# Side-chain swaps in a minibinder against a halobacterial HAD family hydrolase

A loop phenylalanine that follows two aspartates is the landmark of this site on a HAD family hydrolase from Halobacteria. Binding effects in this account, like the structures behind them, are predicted by computation and have not been measured.

The target sequence: MTTAVYFDLDGTLCTYAVPFADLFEATVSPYGESTDAAYETYVDRLLEALERCEADPYREAFEAVAAVTRLDAAPETLAREYRERELEATTAPAAATRTVERVAETRPTGILTNGDGRQQRAKVERHGFDESVDEVVVSSDVGAWKPDRRIFDAAMERLPADEYVFVGDDYEADIVGAHDAGFRTVYVTRADDFGGDESAAAADAVVSSVESLLDPDSLPEPVRTPFESSSR

The 76-residue starting minibinder: MKPVYLNEKELKELARAHDFDSLLAKSYRGARLSYNPEKKKLELQVKSKSGIKITYARSVSEEKAKEILESAEKLK

Predicted complex (target, then binder):
């Protein structure tokens, strides 16, 4: 019996050290005025473009900004510089890297993340996760976002196994979504989480960090075996 | 000032009261409203239906931020 493990990326394996508004301001201010309205325009169009799985969502967002604010740079230049700043602002604790490495040593392992394909793969590569995992599945490449069943089905197709565990920090998108698709679930709780109505009923385990997977005796039976060091 | 957590209905009501037009056009699962005194910005973290976490930020005085946060608390 083979169990595959999929990890969410943002909020689970890495986080951002700099608020998005600050990244926007730093990107725009050399070329013109960085107003609250311009930032709100950027956020609105980026979210729409990401959720529609558009090919270049950052450029689409800066094109929208250019329509409402004069900037002395092309939307493509702004998008490239923003993506670089966003990537540089990501941090991955050594414990997250070590956890993924250890899990990947004994079983099929992947990352399943909502976002732009280019940007999410860059985060995976920046933090070395690509050297450990077997698959990286990004919503924009599939054309479906968590909690949509289709992205979980694509993840299972790309990494065949008898059973699946999903490890994620978003209760609705990761935990309910994976549960409804037939995954066993590890919910990584965060003190600043919101927007879920959570009893955690869809979670087979609740942990405070991915590092808990390195102590499988602390995990309940439905999800313990995949994280035990001894194979059989 | 402590943050205020809003569900979708409360967020829409706050957005109407304080002229956040973009929030009225979209659906979010929830939000966290807070004031960043270092940046002098009112920050509204939202989570989309698909789980994307985005922060809206608006420059406001500390007094205006208190007014908005108190308004948000009353929606609870």
């Amino acid at each position: 019996m083979t169990t595959a493990v999929y990890f969410d990326l943002d909020g689970t394996l890495c986080t951002y050290a700099v608020p998005f508004a600050d990244l926007f301001e730093a990107t725009v201010s050399p070329y013109g005025e960085s107003t609250d309205a311009a930032y709100e325009t950027y956020v609105d169009r980026l979210l729409e473009a990401l959720e529609r799985c558009e090919a270049d969502p950052y450029r689409e967002a800066f094109e929208a900004v250019a329509a409402v604010t004069r900037l002395d740079a092309a939307p493509e230049t702004l998008a490239r510089e923003y993506r670089e700043r966003e990537l540089e602002a990501t941090t991955a604790p050594a414990a997250a890297t070590r956890t993924v490495e250890r899990v990947a040593e004994t079983r099929p392992t992947g990352i399943l993340t909502n976002g732009d394909g280019r940007q999410q793969r860059a985060k995976v590569e920046r933090h070395g996760f690509d050297e450990s995992v077997d698959e990286v599945v990004v919503s924009s490449d599939v054309g479906a976002w968590k909690p949509d069943r289709r992205i979980f089905d694509a993840a299972m197709e790309r990494l065949p196994a008898d059973e699946y565990v999903f490890v994620g920090d978003d209760y609705e998108a990761d935990i309910v979504g994976a549960h409804d698709a037939g995954f066993r679930t590890v919910y990584v709780t965060r003190a600043d989480d919101f927007g879920g109505d959570e009893s955690a009923a869809a979670a087979d385990a609740v942990v405070s960090s991915v590092e808990s997977l390195l102590d499988p005796d602390s995990l309940p039976e439905p999800v313990r075996t995949p994280f035990e060091s001894s194979s059989r | 000032m402590k943050p205020v957590y809003l569900n979708e209905k409360e967020l829409k009501e706050l957005a109407r009261a304080h002229d956040f037009d973009s929030l009225l056009a979209k659906s979010y699962r929830g939000a966290r409203l807070s004031y960043n005194p270092e940046k002098k910005k009112l920050e509204l973290q939202v989570k989309s239906k698909s789980g994307i976490k985005i922060t809206y930020a608006r420059s406001v005085s500390e007094e205006k931020a208190k007014e908005i946060l108190e308004s948000a608390e009353k929606l609870k």

The landmark is target Phe194, against which binder Tyr5, Arg32, Gln45 and Lys47 initially rest. Each step makes one or more swaps in the incumbent, the best binder so far, and is judged against it.

1. Arg29 to Tyr with Lys41 to Gly is predicted to be severely damaging. The variant cannot be placed reliably on the target. Binder Arg29 and Lys41 form salt bridges with target Asp170 and Asp36 respectively, so removing both charges is a plausible cause, though glycine may also loosen the third strand.

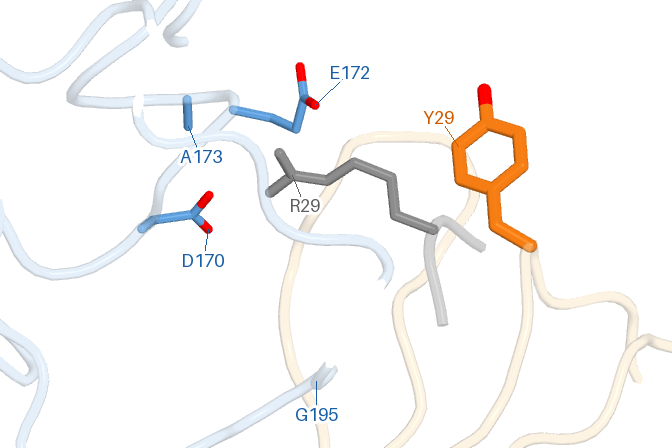
Arg29 to Tyr, with the old side chain gray, the new one orange and target Asp170, Glu172, Ala173 and Gly195 blue. Each close-up shows one of several predicted models, with close polar atoms joined by dashes; the description keeps to bonds found in a majority of the models.

2. Phe20 to Glu, Ser22 to Tyr and Thr55 to Leu are together predicted to be damaging. In the incumbent, binder Phe20 has no lasting contact, Ser22 grazes target Asp44, and Thr55 hydrogen-bonds through its backbone to target Tyr39. With the variant's placement uncertain, these contacts do not explain the loss.

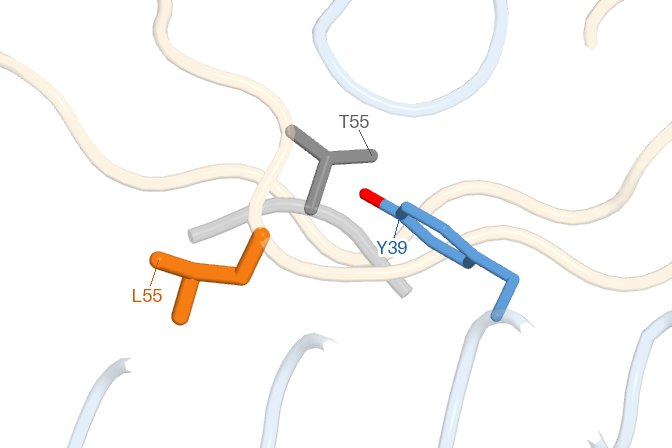
Thr55 to Leu beside target Tyr39, superimposed on the earlier design's pose.

3. Pairing Phe20 to Trp with Arg29 to Pro is predicted to be damaging, and no dependable complex emerges. Proline cannot replace the salt bridge to target Asp170 and usually suits strands poorly, but the tryptophan may share the blame.

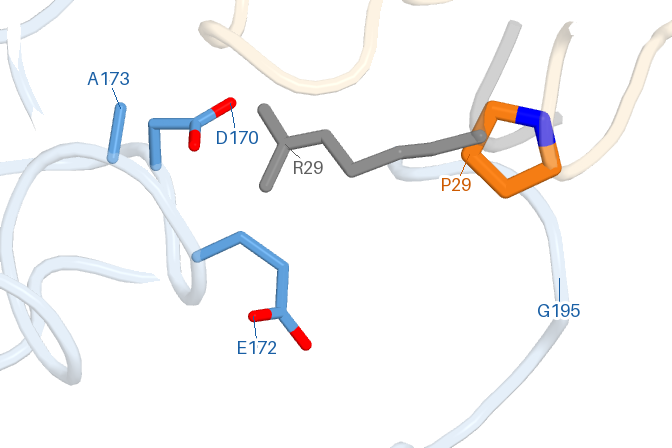
Arg29 to Pro near target Asp170, Glu172, Ala173 and Gly195.

4. Lys26 to Arg, Thr55 to Asp and Ser59 to Thr are predicted to be advantageous, and all three enter the incumbent. Binder residue 26 leaves target Asp44 to lie against Leu47 and Glu48 and pair with Glu51. Binder Asp55 adds hydrogen bonds to target Tyr39 and to the backbone of target Phe20 and Ala21. Those two begin a helix, where free amide groups typically welcome a carboxylate. Binder Thr59 preserves the bonds to target Asp36. The credit cannot be divided.

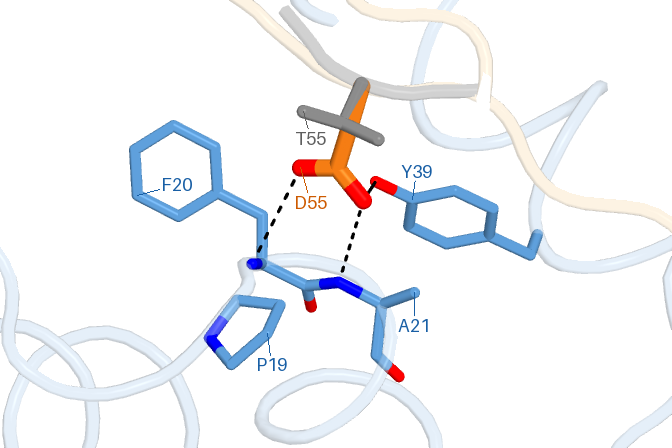
Thr55 to Asp among target Pro19, Phe20, Ala21 and Tyr39.

5. On its own, Asp55 to Leu is predicted to be damaging. Leucine touches target Pro19 and keeps the main-chain bond to Tyr39, but every hydrogen bond made by the carboxylate disappears. A hydrophobic contact appears to be poor compensation.

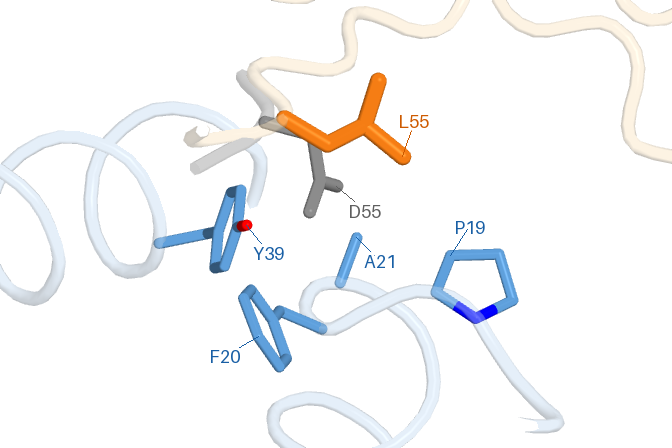
Asp55 to Leu beside target Pro19, Phe20, Ala21 and Tyr39.

6. For Arg29 to Ala, Lys47 to Arg and Asp55 to Leu, the predicted effect is severely damaging. There is no trustworthy complex to inspect. Leu55 is already unfavorable alone, and Ala29 cannot bridge to target Asp170, so the result says little about Arg47.

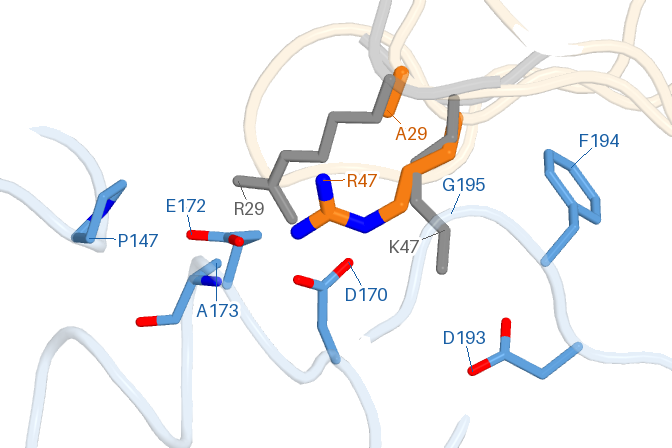
Lys47 to Arg and Arg29 to Ala, overlaid on the earlier pose near target Asp170, Glu172, Asp193 and Phe194.

7. Glu43 to Tyr with Lys47 to Arg is predicted to be strongly advantageous, giving a new incumbent. Where the glutamate has no stable partner, binder Tyr43 lies across target Pro19, Ala21 and Asp22 and hydrogen-bonds to the last. Binder Arg47 keeps the salt bridges to target Asp170 and Asp193 and adds Asp169, as suits a broad guanidinium group among carboxylates. Either swap or both could account for the gain.

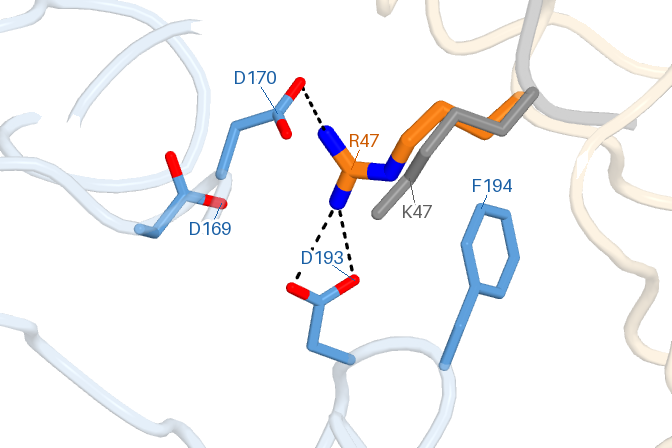
Lys47 to Arg among target Asp169, Asp170, Asp193 and Phe194.

8. Lys66 to Arg is predicted to be tolerated, with essentially no change, and the incumbent keeps its lysine. Neither side chain engages the target from this position in the binder's second helix.

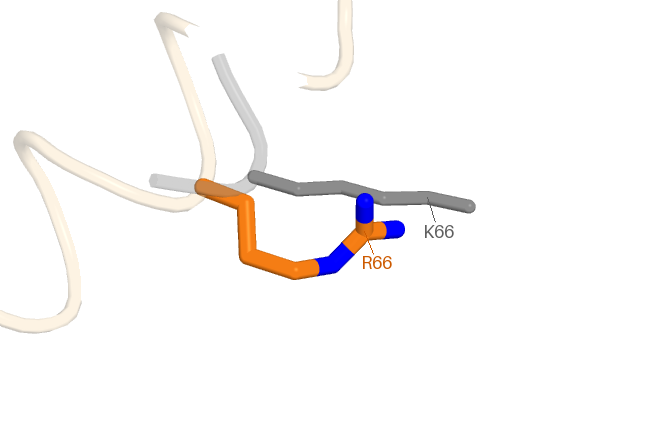
Lys66 to Arg, with no target residue near enough to draw.

9. Combining Gln45 to Glu with Asp55 to Glu is predicted to be highly damaging. Binder Glu55 still reaches the backbone of target Phe20 and Ala21 but loses the side-chain bond to Tyr39. Binder Glu45 only brushes target Phe194, Tyr5 leaves that ring, and Arg47 loses target Asp193. Added negative charge may be unwelcome near this acidic loop.

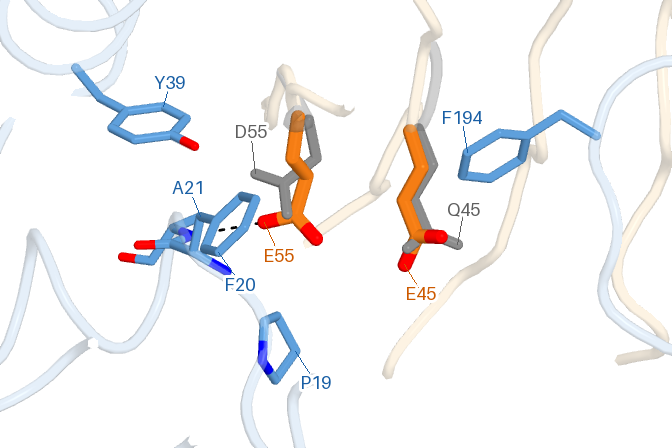
Asp55 to Glu and Gln45 to Glu with target Phe20, Ala21, Tyr39 and Phe194.

10. Tyr43 to Glu and Ile52 to Phe make a pair predicted to be damaging. The reversion forfeits all the tyrosine's contacts. Binder Phe52 retains target Leu47 and Leu50 but loses Glu51 and Trp145, suggesting that the ring fits less well than isoleucine. Both swaps may contribute.

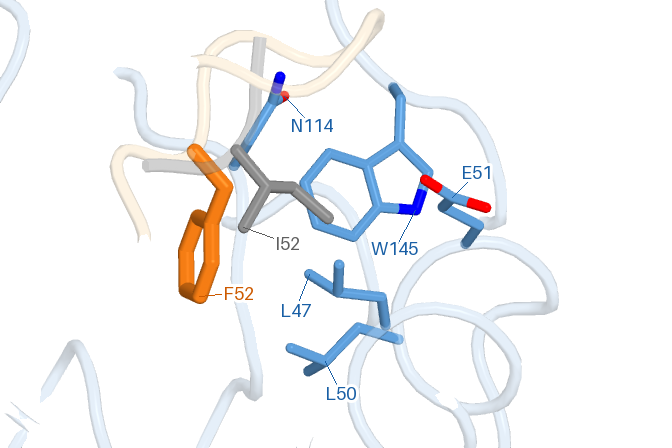
Ile52 to Phe near target Leu47, Leu50, Glu51 and Trp145.

11. Lys41 to Arg with Ile52 to Val is predicted to be damaging. Binder residue 41 bridges to target Asp22 and Glu25 either way. The shorter Val52 loses target Leu50 and Glu51, while nearby binder Ser50 and Lys53 lose their bonds to target Asn114 and Asp169. That points toward the valine without isolating it.

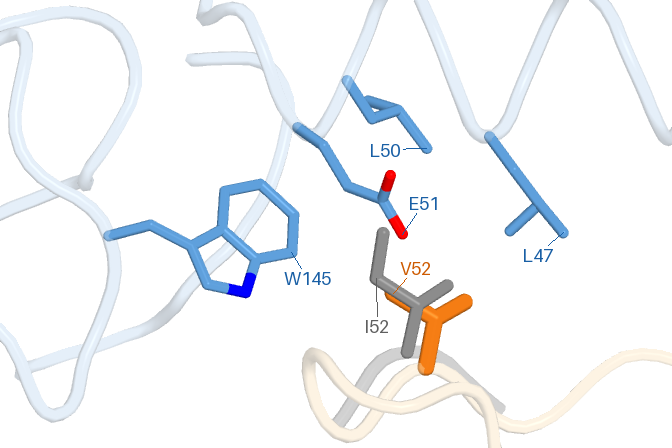
Ile52 to Val against target Leu47, Leu50, Glu51 and Trp145.

12. Together, Arg32 to Lys and Gln45 to His are predicted to be advantageous, and both are carried forward. The old side chains rest on target Phe194, whereas Lys32 merely grazes target Asp192 and Phe194, and His45 target Pro19. Binder Asp55 also gains contact with Pro19, but the contacts offer no clear explanation.

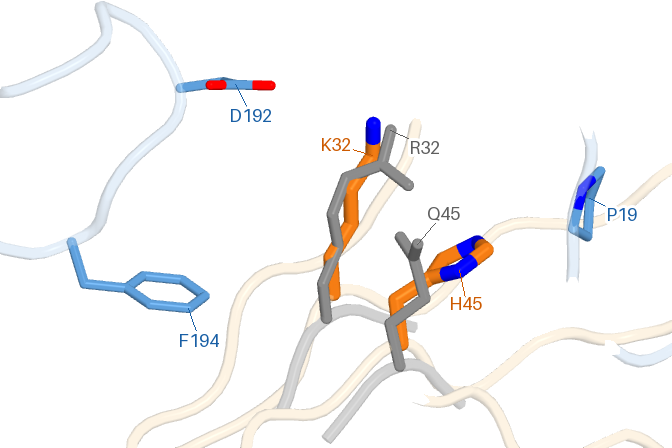
Arg32 to Lys and Gln45 to His near target Pro19, Asp192 and Phe194.

13. Arg26 to Phe, Lys39 to Gly and Asp55 to Tyr are predicted to be severely damaging, leaving the binder's position unresolved. The swaps remove the side chains that pair with target Glu51, touch Asp22 and hydrogen-bond to the Phe20 and Ala21 backbone. Any of these losses could matter.

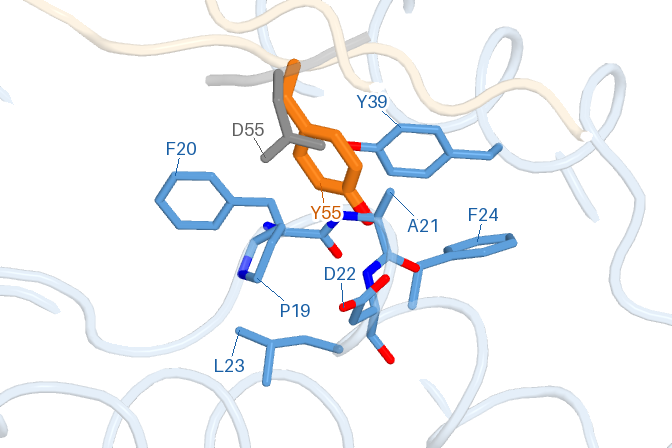
Asp55 to Tyr, superimposed on the earlier pose beside target Pro19, Phe20, Ala21 and Tyr39.

14. The predicted effect of Tyr28 to Met with Asp55 to Phe is highly damaging. Binder residue 28 loses target Leu47, and binder Ile54 loses target Val43. Phe55 still touches target Phe20, but its ring cannot make the carboxylate's hydrogen bonds, which probably explains part of the cost.

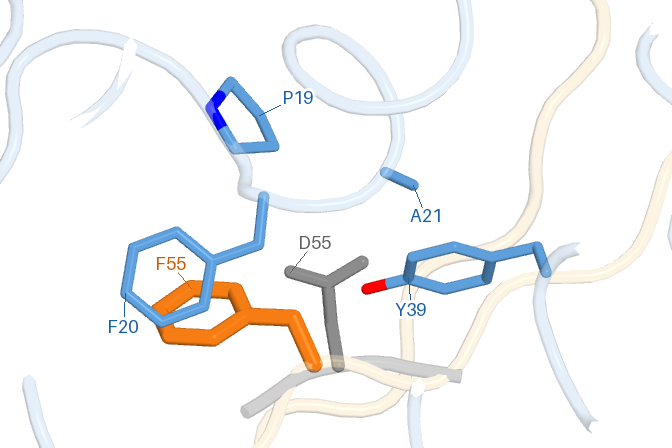
Asp55 to Phe among target Pro19, Phe20, Ala21 and Tyr39.

15. Asp21 to Pro is predicted to be advantageous and joins the incumbent. The aspartate has no persistent contact and the proline only skims target Glu40, but neighboring binder Ser22 now settles against Glu40 and bonds to it through its backbone. Proline may steady this loop, and shedding a negative charge near an acidic helix may also help.

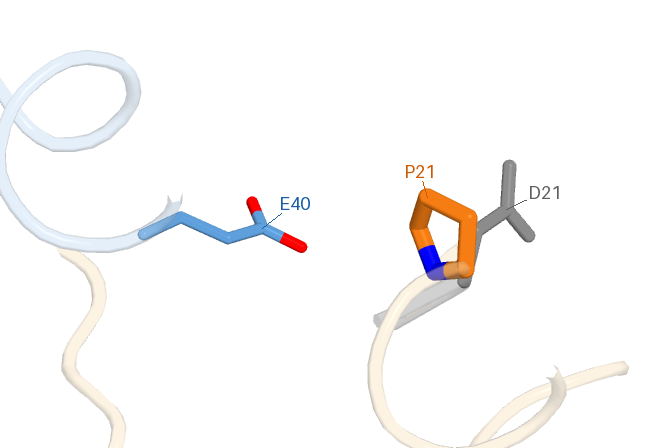
Asp21 to Pro beside target Glu40.

16. Ser22 to Asn with Thr59 to Ser is predicted to be damaging. Binder Asn22 keeps a hydrogen bond to target Asp44 but gives up the serine's hold on Glu40. Since binder residue 59 bonds to target Asp36 either way, the asparagine is the likelier cause.

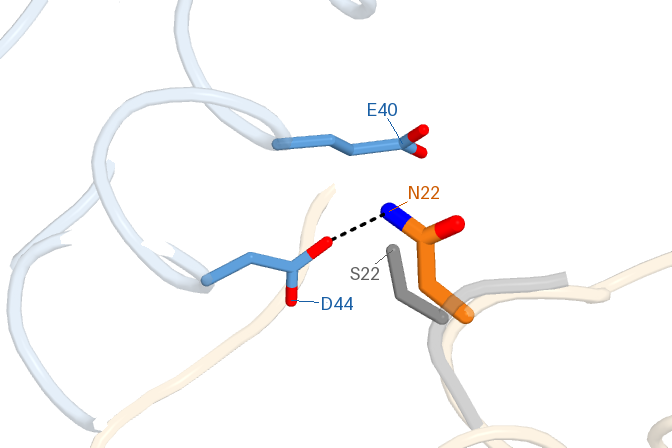
Ser22 to Asn near target Glu40 and Asp44.

17. The single swap Asp55 to Val is predicted to be severely damaging. Valine retains contact with target Phe20 and the main-chain bond to Tyr39, but makes no side-chain hydrogen bonds. Binder Ser22 also loosens from target Glu40, and binder Ser50 from target Trp145. Valine generally suits strands, so the missing carboxylate is the probable reason.

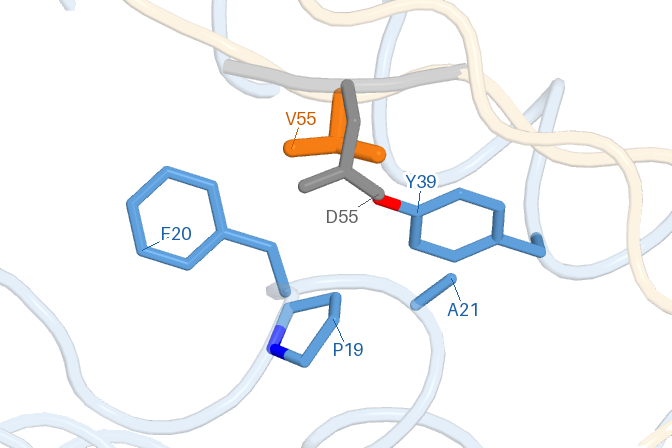
Asp55 to Val beside target Pro19, Phe20, Ala21 and Tyr39.

18. Lys41 to Tyr and Lys47's successor, Arg47, to Tyr are jointly predicted to be damaging. Binder Tyr41 trades a salt bridge with target Glu25 for a hydrogen bond and packing. Tyr47 still meets target Phe194, but the bridges to Asp169, Asp170 and Asp193 vanish, probably the heavier loss.

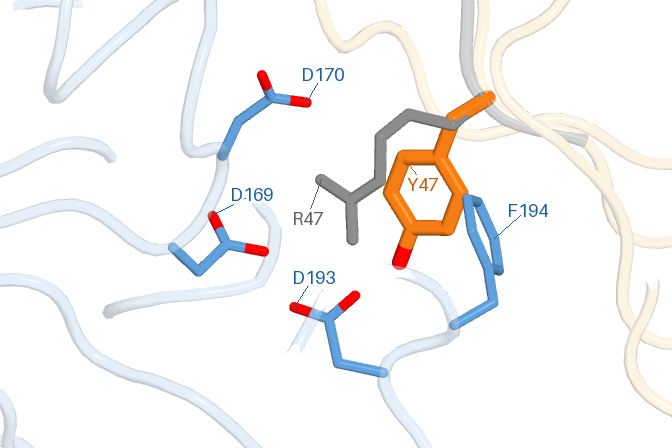
Arg47 to Tyr among target Asp169, Asp170, Asp193 and Phe194.

The best design overall is the incumbent from step 15, carrying Pro21, Arg26, Lys32, Tyr43, His45, Arg47, Asp55 and Thr59. Together these are predicted to be strongly advantageous over the start, and the interface is modelled with confidence.

Its sequence: MKPVYLNEKELKELARAHDFPSLLARSYRGAKLSYNPEKKKLYLHVRSKSGIKIDYARTVSEEKAKEILESAEKLK

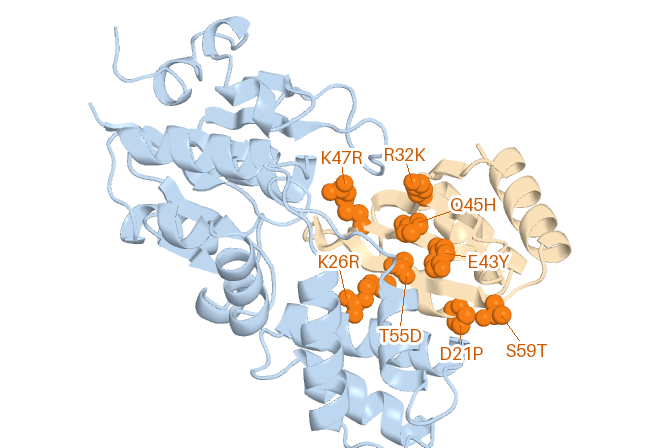
The final complex, with the target pale blue, the binder pale orange and side chains that differ from the start as orange spheres.

The predictions favor, most clearly, aspartate at binder position 55, bonding to target Tyr39 and the helix that begins at Phe20. Leucine and valine each cost predicted binding there, and glutamate and aromatics appear only in damaging combinations. Proline at binder position 21 is the one gain shown in isolation.

The remaining preferences are inferred from combined swaps. The target's acids appear to want positive partners: binder Arg47 for Asp169, Asp170 and Asp193, binder Arg29 for Asp170, and binder Arg26 for Glu51. The predictions also favor binder Tyr43 over target Pro19 and Asp22, binder Ile52 against target Leu47 and Trp145, and the small, polar binder Ser22 beside target Glu40. They argue against stripping those positive charges, placing glutamate at binder position 43 or 45, or resizing the hydrophobic side chain at 52.